The binder covers a largely helical surface of meromycolate extension acyl carrier protein (ACP), where exposed methionine, isoleucine and leucine side chains lie among acidic residues and short loops. It is an antibody Fv, numbered sequentially along each chain. Its residues are called heavy-chain or light-chain, and all others belong to the target. All structures and outcomes here are computed, so the verdicts describe predicted interface quality, untested by experiment.

Target sequence: MMSNVVVDNHAESLVTNLIYQVNGVLPKNISLDHSLVNDLLMDSIEMIDLLMRLEEIGVALHEYKITSELTVGDIVKHVAPIY

The starting design is the first template, meaning the best design so far, from which each variant is made: VH: EVQLVESGGGLVQPGGSLRLSCAASGFTIGDRTQNWVRQAPGKGLEWVGQIHKKRYKGTTHYAESVKGRFTISRDDSKNSLYLQMNSLKTEDTAVYYCARATIRNDEFDYWGQGTTVTVSS VL: DIVMTQTPLSLSVTPGQPASISCKSSQSKYPPVFQIFRNWVLQKPGQSPQRLIYEASKRDSGVPDRFSGSGSGTDFTLKISRVEAEDVGVYYCMQIHYEDTFGQGTKLEIK

The predicted pose of the binder on its target:
């Protein structure tokens, strides 16, 4: 199959580096399928820190999307339209 | 076995100062967020403040009712948490607990037995 | 500061009857993480608090299925479908973030 899903590497790299800055998980160990809470084990302070950093770059998630099921890929989708 | 043991409570006059200690065993105190929680006689639990784990540079946060008067610190060499209480008021009378946050910081998984502070003229 | 308001502050319940406790959070300047880090805890007489519900609606290990949590946003509810004598104590809603807070507590007693 010749078609590919276009992944915005800038958005993915930005998000994985923000996660690294917040909780120390190396970007190479982060996948888009990882949930922030259940897979990356982010605590409440780390979640708030990440969400505030996202707001500083113009990304605000609706409250109903901020659940334990929220994934790295979900965040990347919200970042990609801006970058 | 994880244990938290508070000490340093006592009787003090309004305007006075007191320093509470919490000795941790069974874990490295800097690996978890640590909290002070108090319970006044006949009242509910009131969060006092916290000190974040060492990886997060030990940032502190306080309830508005104690901000500017109370200071939380950690001594990694003694594996101990401290609460310095200044300018004490009668409403600070309570049993003071230290409490360890879980790894996800979504609850307190171990509590000390508490130490009693009485602020009375 | 986040203020968490519980209602009622006291319940007196006949064994076998239901009980319901409401918790409302004030708004915060911090991003809302209430769904993830909202807990219900029980402090039985002479004991440290013990978690009953985490992530607003998930029962902790060993908690009977008569306890359930629900809600979203700033509004959360703890329900006990059939109150038993062992359920006496003070129930707190709590949230852990930069400014950890407890509700005022709800004392549950048996009639």

Heavy-chain Y56 lies against target I45 and hydrogen-bonds to D49, while light-chain Y98 touches I45 and I48. If the template acquires heavy-chain Y56F and light-chain Y98A, which way does predicted binding move? Downward, most likely. The variant has no reliable pose. Losing a hydroxyl at one site or a ring at the other could be responsible.

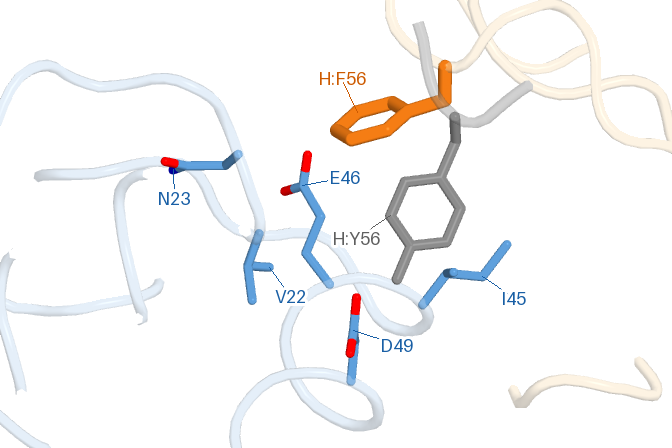
Heavy-chain Y56F near target I45 and D49, with the old side chain gray, the new one orange and target residues blue. In every panel, a dashed line is a polar contact in that particular model; only those that persist from model to model count as bonds in the text.

Heavy-chain R104 contacts target V37, and the backbone of light-chain I96 hydrogen-bonds to S44. What is the predicted effect of heavy-chain R104K with light-chain I96V? Negative. No dependable complex emerges. Both mutations are conservative, and valine has the same backbone groups, so the contacts do not explain the loss.

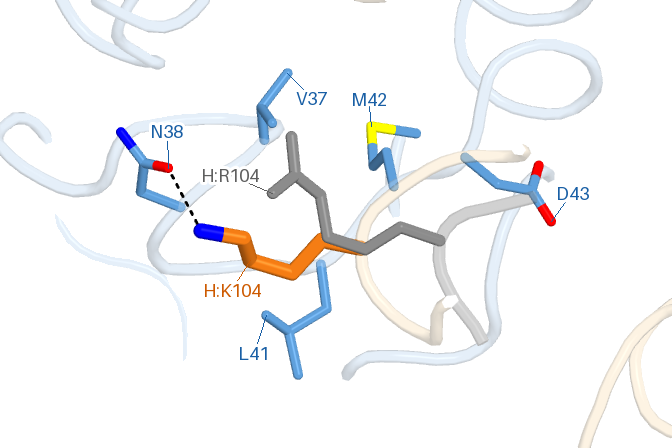
Heavy-chain R104K near target V37 and N38.

Heavy-chain R55 hydrogen-bonds to the backbone of target N23, heavy-chain Y56 meets I45 and D49, and light-chain V33 touches I48. Does heavy-chain R55F/Y56I with light-chain V33D help or harm? It harms predicted binding, and the placement becomes uncertain. One plausible cost is putting a carboxylate beside a hydrophobic patch on an acidic target.

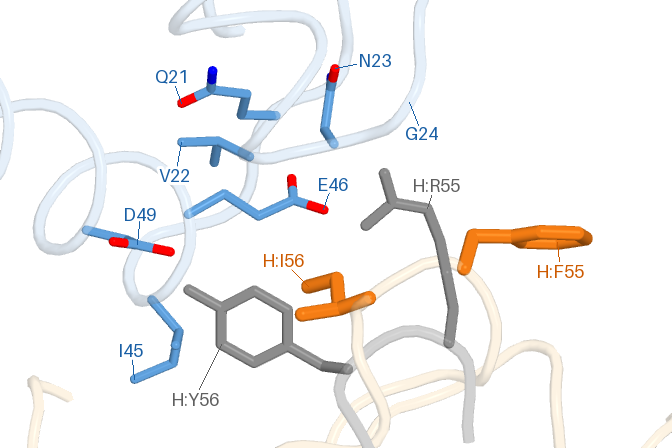
Heavy-chain R55F/Y56I near target N23, I45 and D49.

In CDR-L3, light-chain H97 and Y98 both rest on target I48, and the tyrosine also reaches I45. How does light-chain H97W/Y98I look for binding? Poor: modelled binding deteriorates. There is no trustworthy pose to inspect, but enlarging one side chain while shortening its neighbour may spoil the fit against the helix.

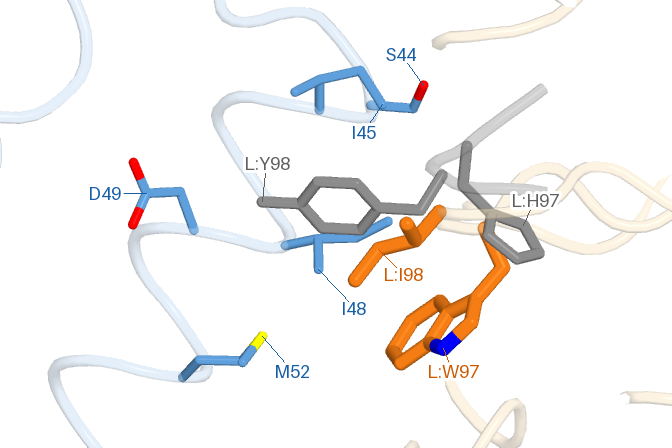
Light-chain H97W/Y98I near target I45 and I48.

Heavy-chain Y56 contacts target I45 and D49, while light-chain Y30 covers I48 and M52. Would heavy-chain Y56K with light-chain Y30V tighten or loosen the grip? Loosen it, by prediction, with no clear docking arrangement. Valine may be too short to replace the light-chain ring, though this pair does not separate the two effects.

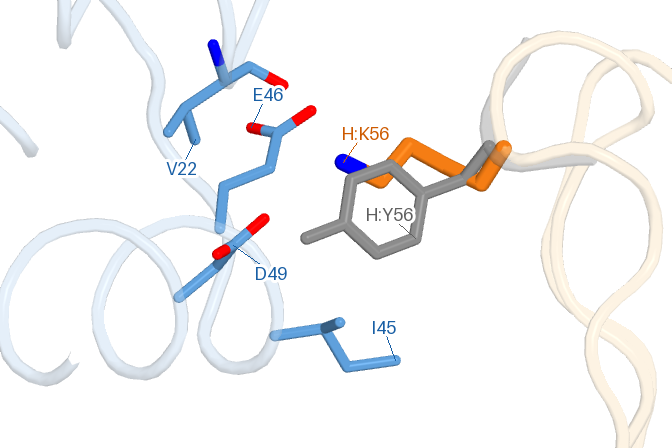
Heavy-chain Y56K, overlaid on the template's pose, near target I45 and D49.

Heavy-chain Y56D replaces the hydrogen-bond partner of target D49, and light-chain V33W replaces a small side chain touching I48. Is the pair harmful or helpful? Harmful, the prediction suggests. The binder's position is unresolved. Aspartate could repel D49, and tryptophan could be too bulky for the valine's space.

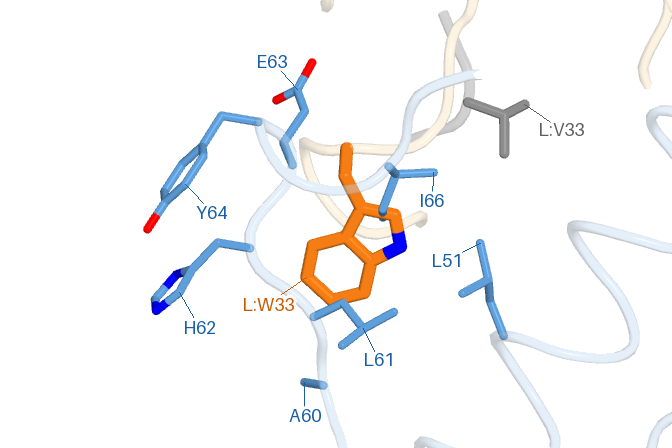
Light-chain V33W, overlaid on the template's pose, near target L51, E63 and I66.

In CDR-H3, heavy-chain I103 only grazes target D43, while heavy-chain N105 sits against it. If the template takes on heavy-chain I103D/N105Y, where is binding expected to go? Downward. No convincing pose is found. Possibly the new acid repels D43, or the tyrosine crowds a site suited to a small polar group.

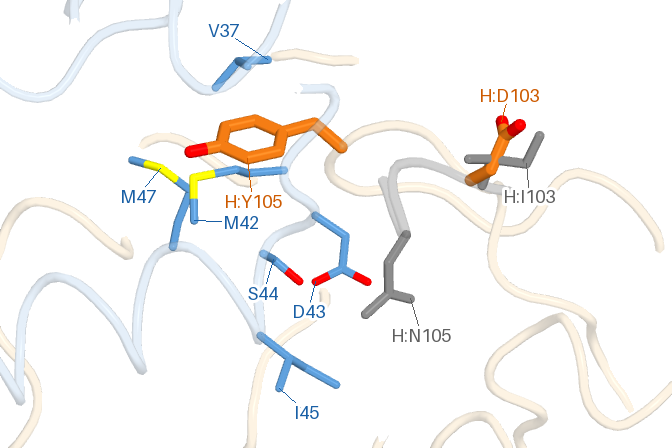
Heavy-chain I103D/N105Y, overlaid on the template's pose, near target D43.

Light-chain V33 touches target I48, and light-chain F37 lies across D43, S44 and M47. What is the computed effect of light-chain V33S/F37M? Negative. The docking is uncertain, but a polar serine and a flexible methionine plausibly cover this helix less well than valine and a flat ring.

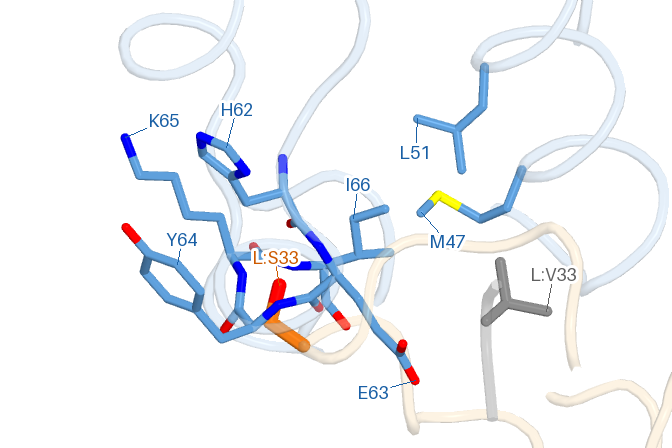
Light-chain V33S, overlaid on the template's pose, near target M47, L51 and I66.

Heavy-chain R55 bonds to target N23, light-chain I36 touches V37, I66 and T67, and light-chain F37 covers D43, S44 and M47. Does heavy-chain R55A with light-chain I36L/F37L help or harm? It is predicted to harm, leaving no well-defined complex. Both leucines preserve hydrophobicity, so shape may matter here, although the lost arginine contact is another candidate.

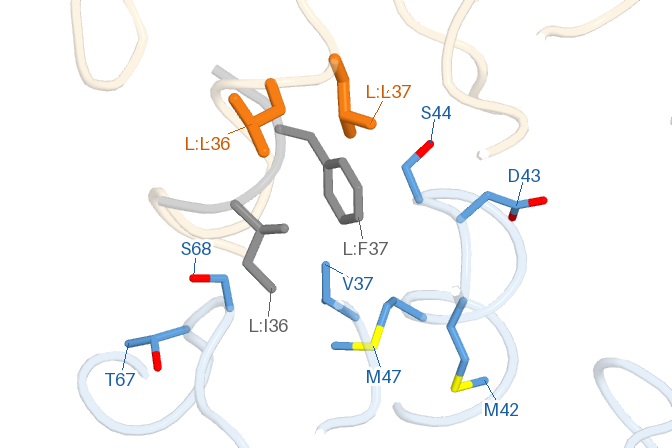
Light-chain I36L/F37L near target V37, M47 and T67.

Heavy-chain R55H with light-chain I36Y/F37Y alters the same contacts, around target N23, V37 and M47. How does this set look? Poor, with weaker predicted binding and no settled pose. The tyrosines may crowd the surface or bury hydroxyls without partners, but the histidine could also contribute.

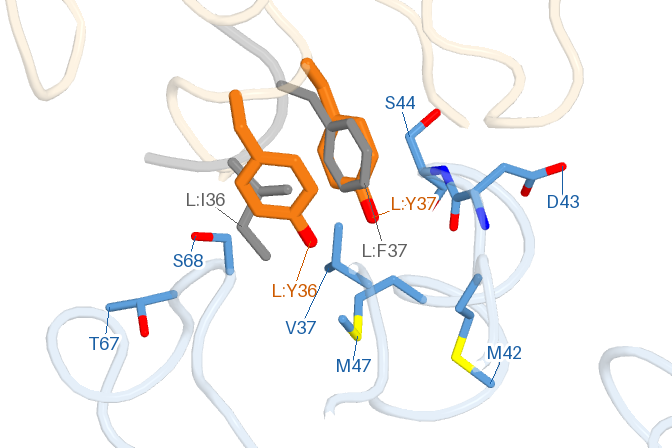
Light-chain I36Y/F37Y near target V37, S44 and T67.

In CDR-L1, light-chain P32 rests on target E63 and I66, and light-chain V33 touches I48. Would light-chain P32S/V33L tighten or loosen the grip? Tighten it greatly, according to the prediction, and this variant becomes the template.

Light-chain S32 keeps the I66 contact and hydrogen-bonds with E63, in a network involving the backbone and side chain of each. Light-chain L33 reaches M47, I48 and L51. Serine offers a hydroxyl and a backbone NH that proline lacks, while leucine extends farther than valine across the hydrophobic patch. Either or both may explain the gain.

Elsewhere, heavy-chain N105 gains a hydrogen bond to target D43, light-chain K29 forms a salt bridge with target E55, and light-chain P31 meets E63. The hydrogen bond from light-chain E55 to target S68 is lost.

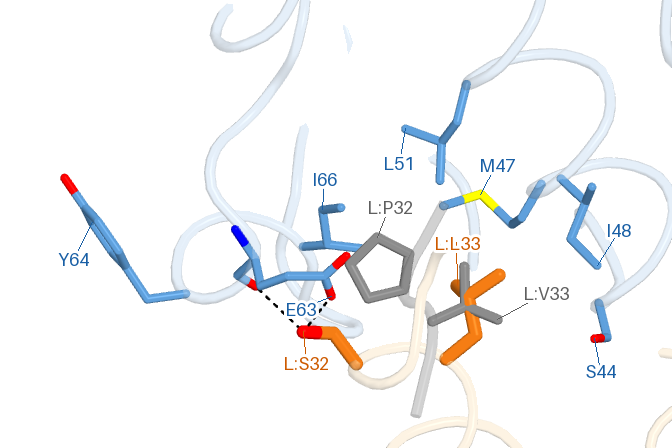
Light-chain P32S/V33L near target M47, I48, L51, E63 and I66.

Heavy-chain K57 just brushes target Q21. Light-chain Y30 now covers I48, L51 and M52 and hydrogen-bonds to target E55 and the M52 backbone, while light-chain I36 touches V37, I66, T67 and S68. Is heavy-chain K57Q with light-chain Y30R/I36H harmful or helpful? Very harmful to predicted binding. No credible pose remains, perhaps because charged or polar groups replace side chains that cover hydrophobic surface.

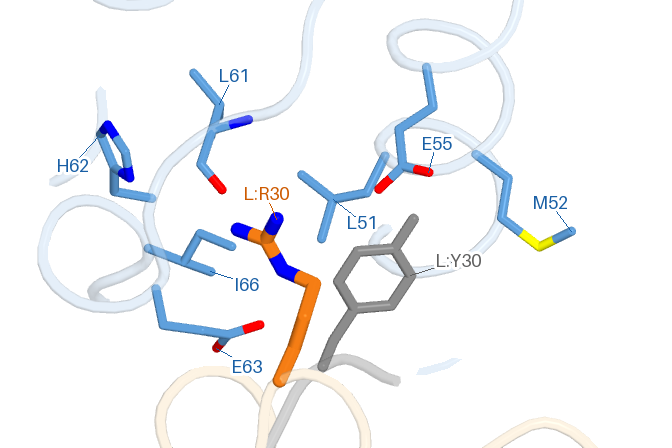
Light-chain Y30R, overlaid on the template's pose, near target L51, M52 and E55.

Light-chain Y30F/I36L changes the same tyrosine over target M52 and the same isoleucine beside V37. If the template acquires it, which way does modelled binding move? Downward, most likely. Light-chain F30 touches target L51, M52 and E55 but loses I48 and the hydrogen bonds. Light-chain L36 keeps only T67 and S68, and light-chain K29 gains M52. The leucine's different branching may cost useful packing, though the missing hydroxyl could also matter.

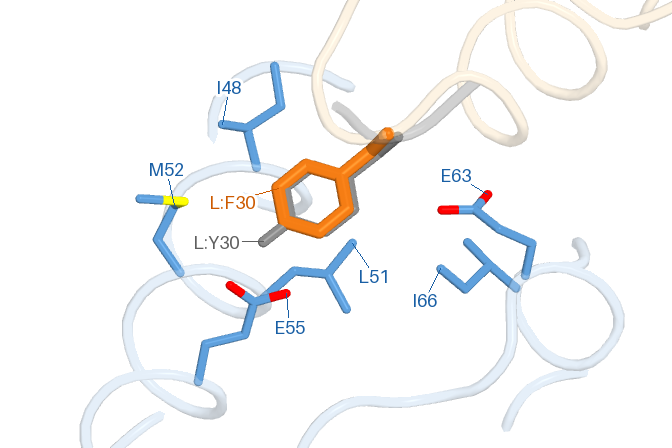
Light-chain Y30F near target L51, M52 and E55.

Heavy-chain N105 hydrogen-bonds to target D43, and light-chain F37 contacts V37, D43, S44 and M47. What is the predicted effect of heavy-chain N105R with light-chain F37P? Strongly negative. The binder cannot be placed reliably. Proline removes the ring and constrains the backbone, while arginine, despite its complementary charge, may be too long for the asparagine's site.

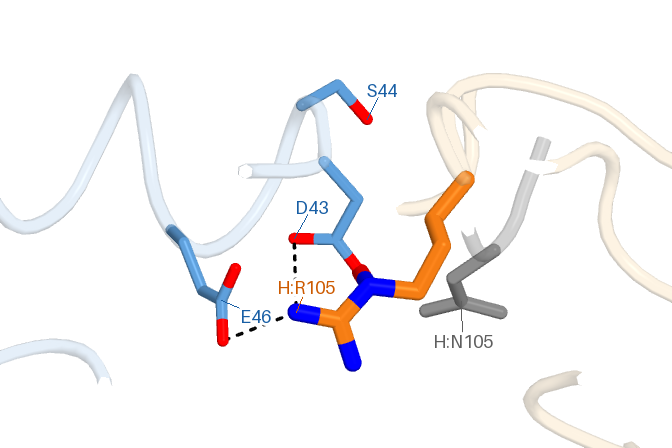
Heavy-chain N105R near target D43, S44 and E46.

Heavy-chain K53, salt-bridged to target D43 and E46 at the start, now only skims L41 and E46. Light-chain F37 still spans V37, D43, S44 and M47. Does heavy-chain K53V with light-chain F37L help or harm? It harms predicted binding severely, with no dependable pose. Every variant replacing this phenylalanine fares worse, suggesting that the ring matters, although none changes it alone.

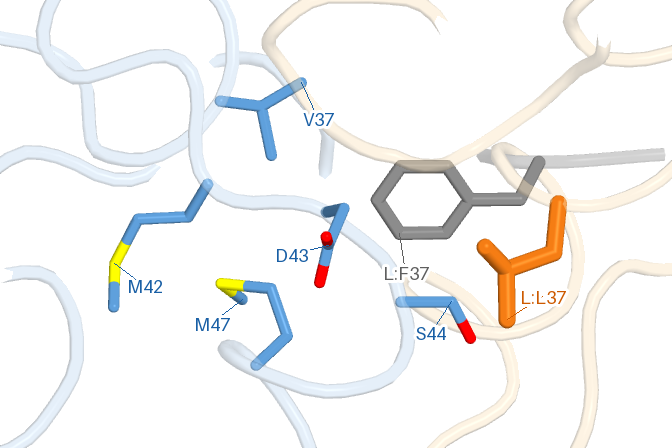
Light-chain F37L, overlaid on the template's pose, near target D43, S44 and M47.

Heavy-chain Y56 now touches target V22, N23 and E46 and hydrogen-bonds to D49. Heavy-chain R104 touches V37 and hydrogen-bonds to N38, and light-chain Y30 engages target I48, L51, M52 and E55. How does heavy-chain Y56K/R104A with light-chain Y30F look? Promising: predicted binding improves, and all three mutations enter the template.

Heavy-chain K56 makes no consistent contact, heavy-chain A104 only grazes L41 and D43, and light-chain F30 lies on target L51, M52 and E55. New contacts join light-chain K29 to M52, light-chain L33 to I66 and light-chain Q95 to S44.

Giving up heavy-chain contacts may let the light chain settle more closely, and lysine may suit the acidic surroundings. Heavy-chain Y56K and light-chain Y30F each also appear in a losing variant, so their company seems to matter, and no single mutation can take the credit.

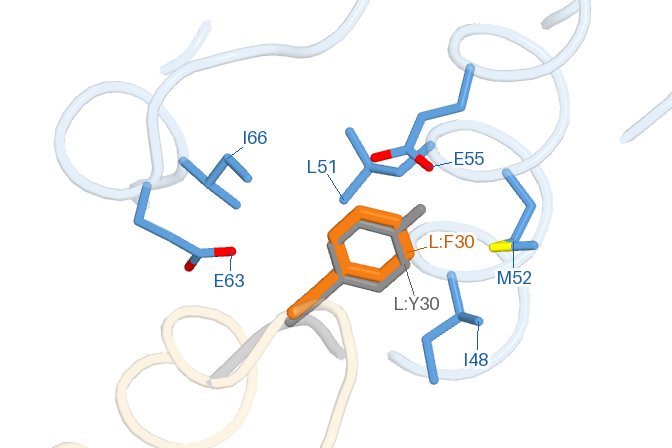
Light-chain Y30F near target I48, L51, M52 and E55.

Heavy-chain R55 now has no persistent target contact, while light-chain F30 covers target L51, M52 and E55. Would heavy-chain R55Q with light-chain F30G tighten or loosen the grip? Loosen it greatly, by prediction. The binder adopts a different pose, in which light-chain G30 has no stable contact and heavy-chain Q55 merely brushes N23. Losing the ring and making the loop more flexible is the likelier cause.

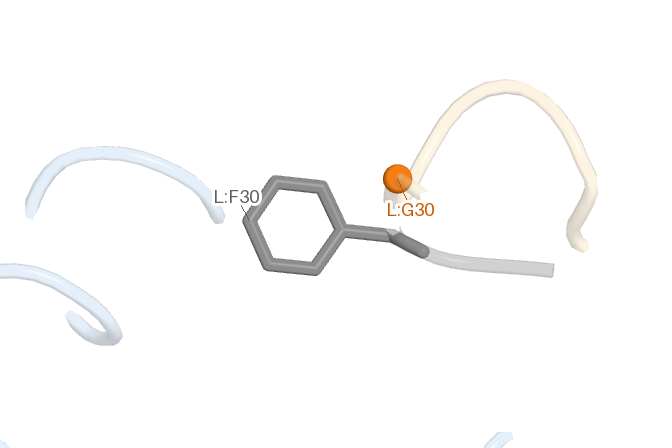
Light-chain F30G, with the template overlaid on the variant's pose and no target residue near enough to draw.

The best design combines heavy-chain Y56K/R104A with light-chain Y30F/P32S/V33L. Its interface is confidently modelled, and its predicted binding is far better than that of the starting design.

Final sequence: VH: EVQLVESGGGLVQPGGSLRLSCAASGFTIGDRTQNWVRQAPGKGLEWVGQIHKKRKKGTTHYAESVKGRFTISRDDSKNSLYLQMNSLKTEDTAVYYCARATIANDEFDYWGQGTTVTVSS VL: DIVMTQTPLSLSVTPGQPASISCKSSQSKFPSLFQIFRNWVLQKPGQSPQRLIYEASKRDSGVPDRFSGSGSGTDFTLKISRVEAEDVGVYYCMQIHYEDTFGQGTKLEIK

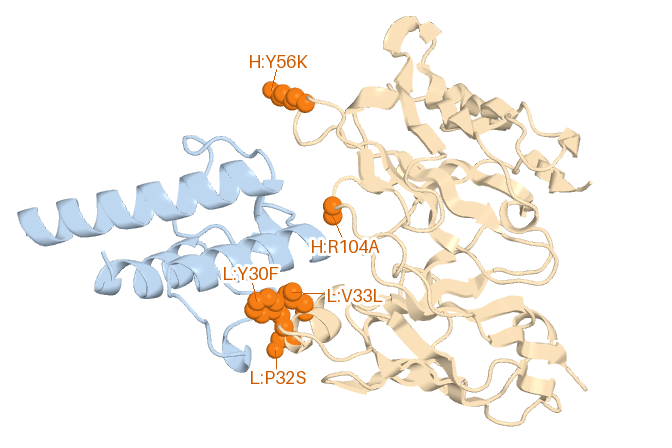
The final complex, with the target pale blue, the binder pale orange and side chains that differ from the start as orange spheres.

Against this target, the predictions favor an interface carried mainly by CDR-L1. They favor an aromatic ring at light-chain 30 over target L51 and M52, a small hydrogen-bonding serine at light-chain 32 beside E63, and leucine at light-chain 33 among M47, I48, L51 and I66. Light-chain I36 and F37 are best kept for their packing around V37 and M47. Polar support comes from light-chain K29 to target E55, heavy-chain N105 to D43, and the light-chain I96 backbone to S44, while light-chain Y98 covers I45. The original contacts of heavy-chain Y56 and R104 appear dispensable in this setting.

The predictions disfavor variants that remove the ring at light-chain 30, put a polar or very bulky residue at light-chain 33, or replace light-chain I36, F37 or Y98 or heavy-chain N105. Because every variant carries several mutations, these preferences are inferred from combinations.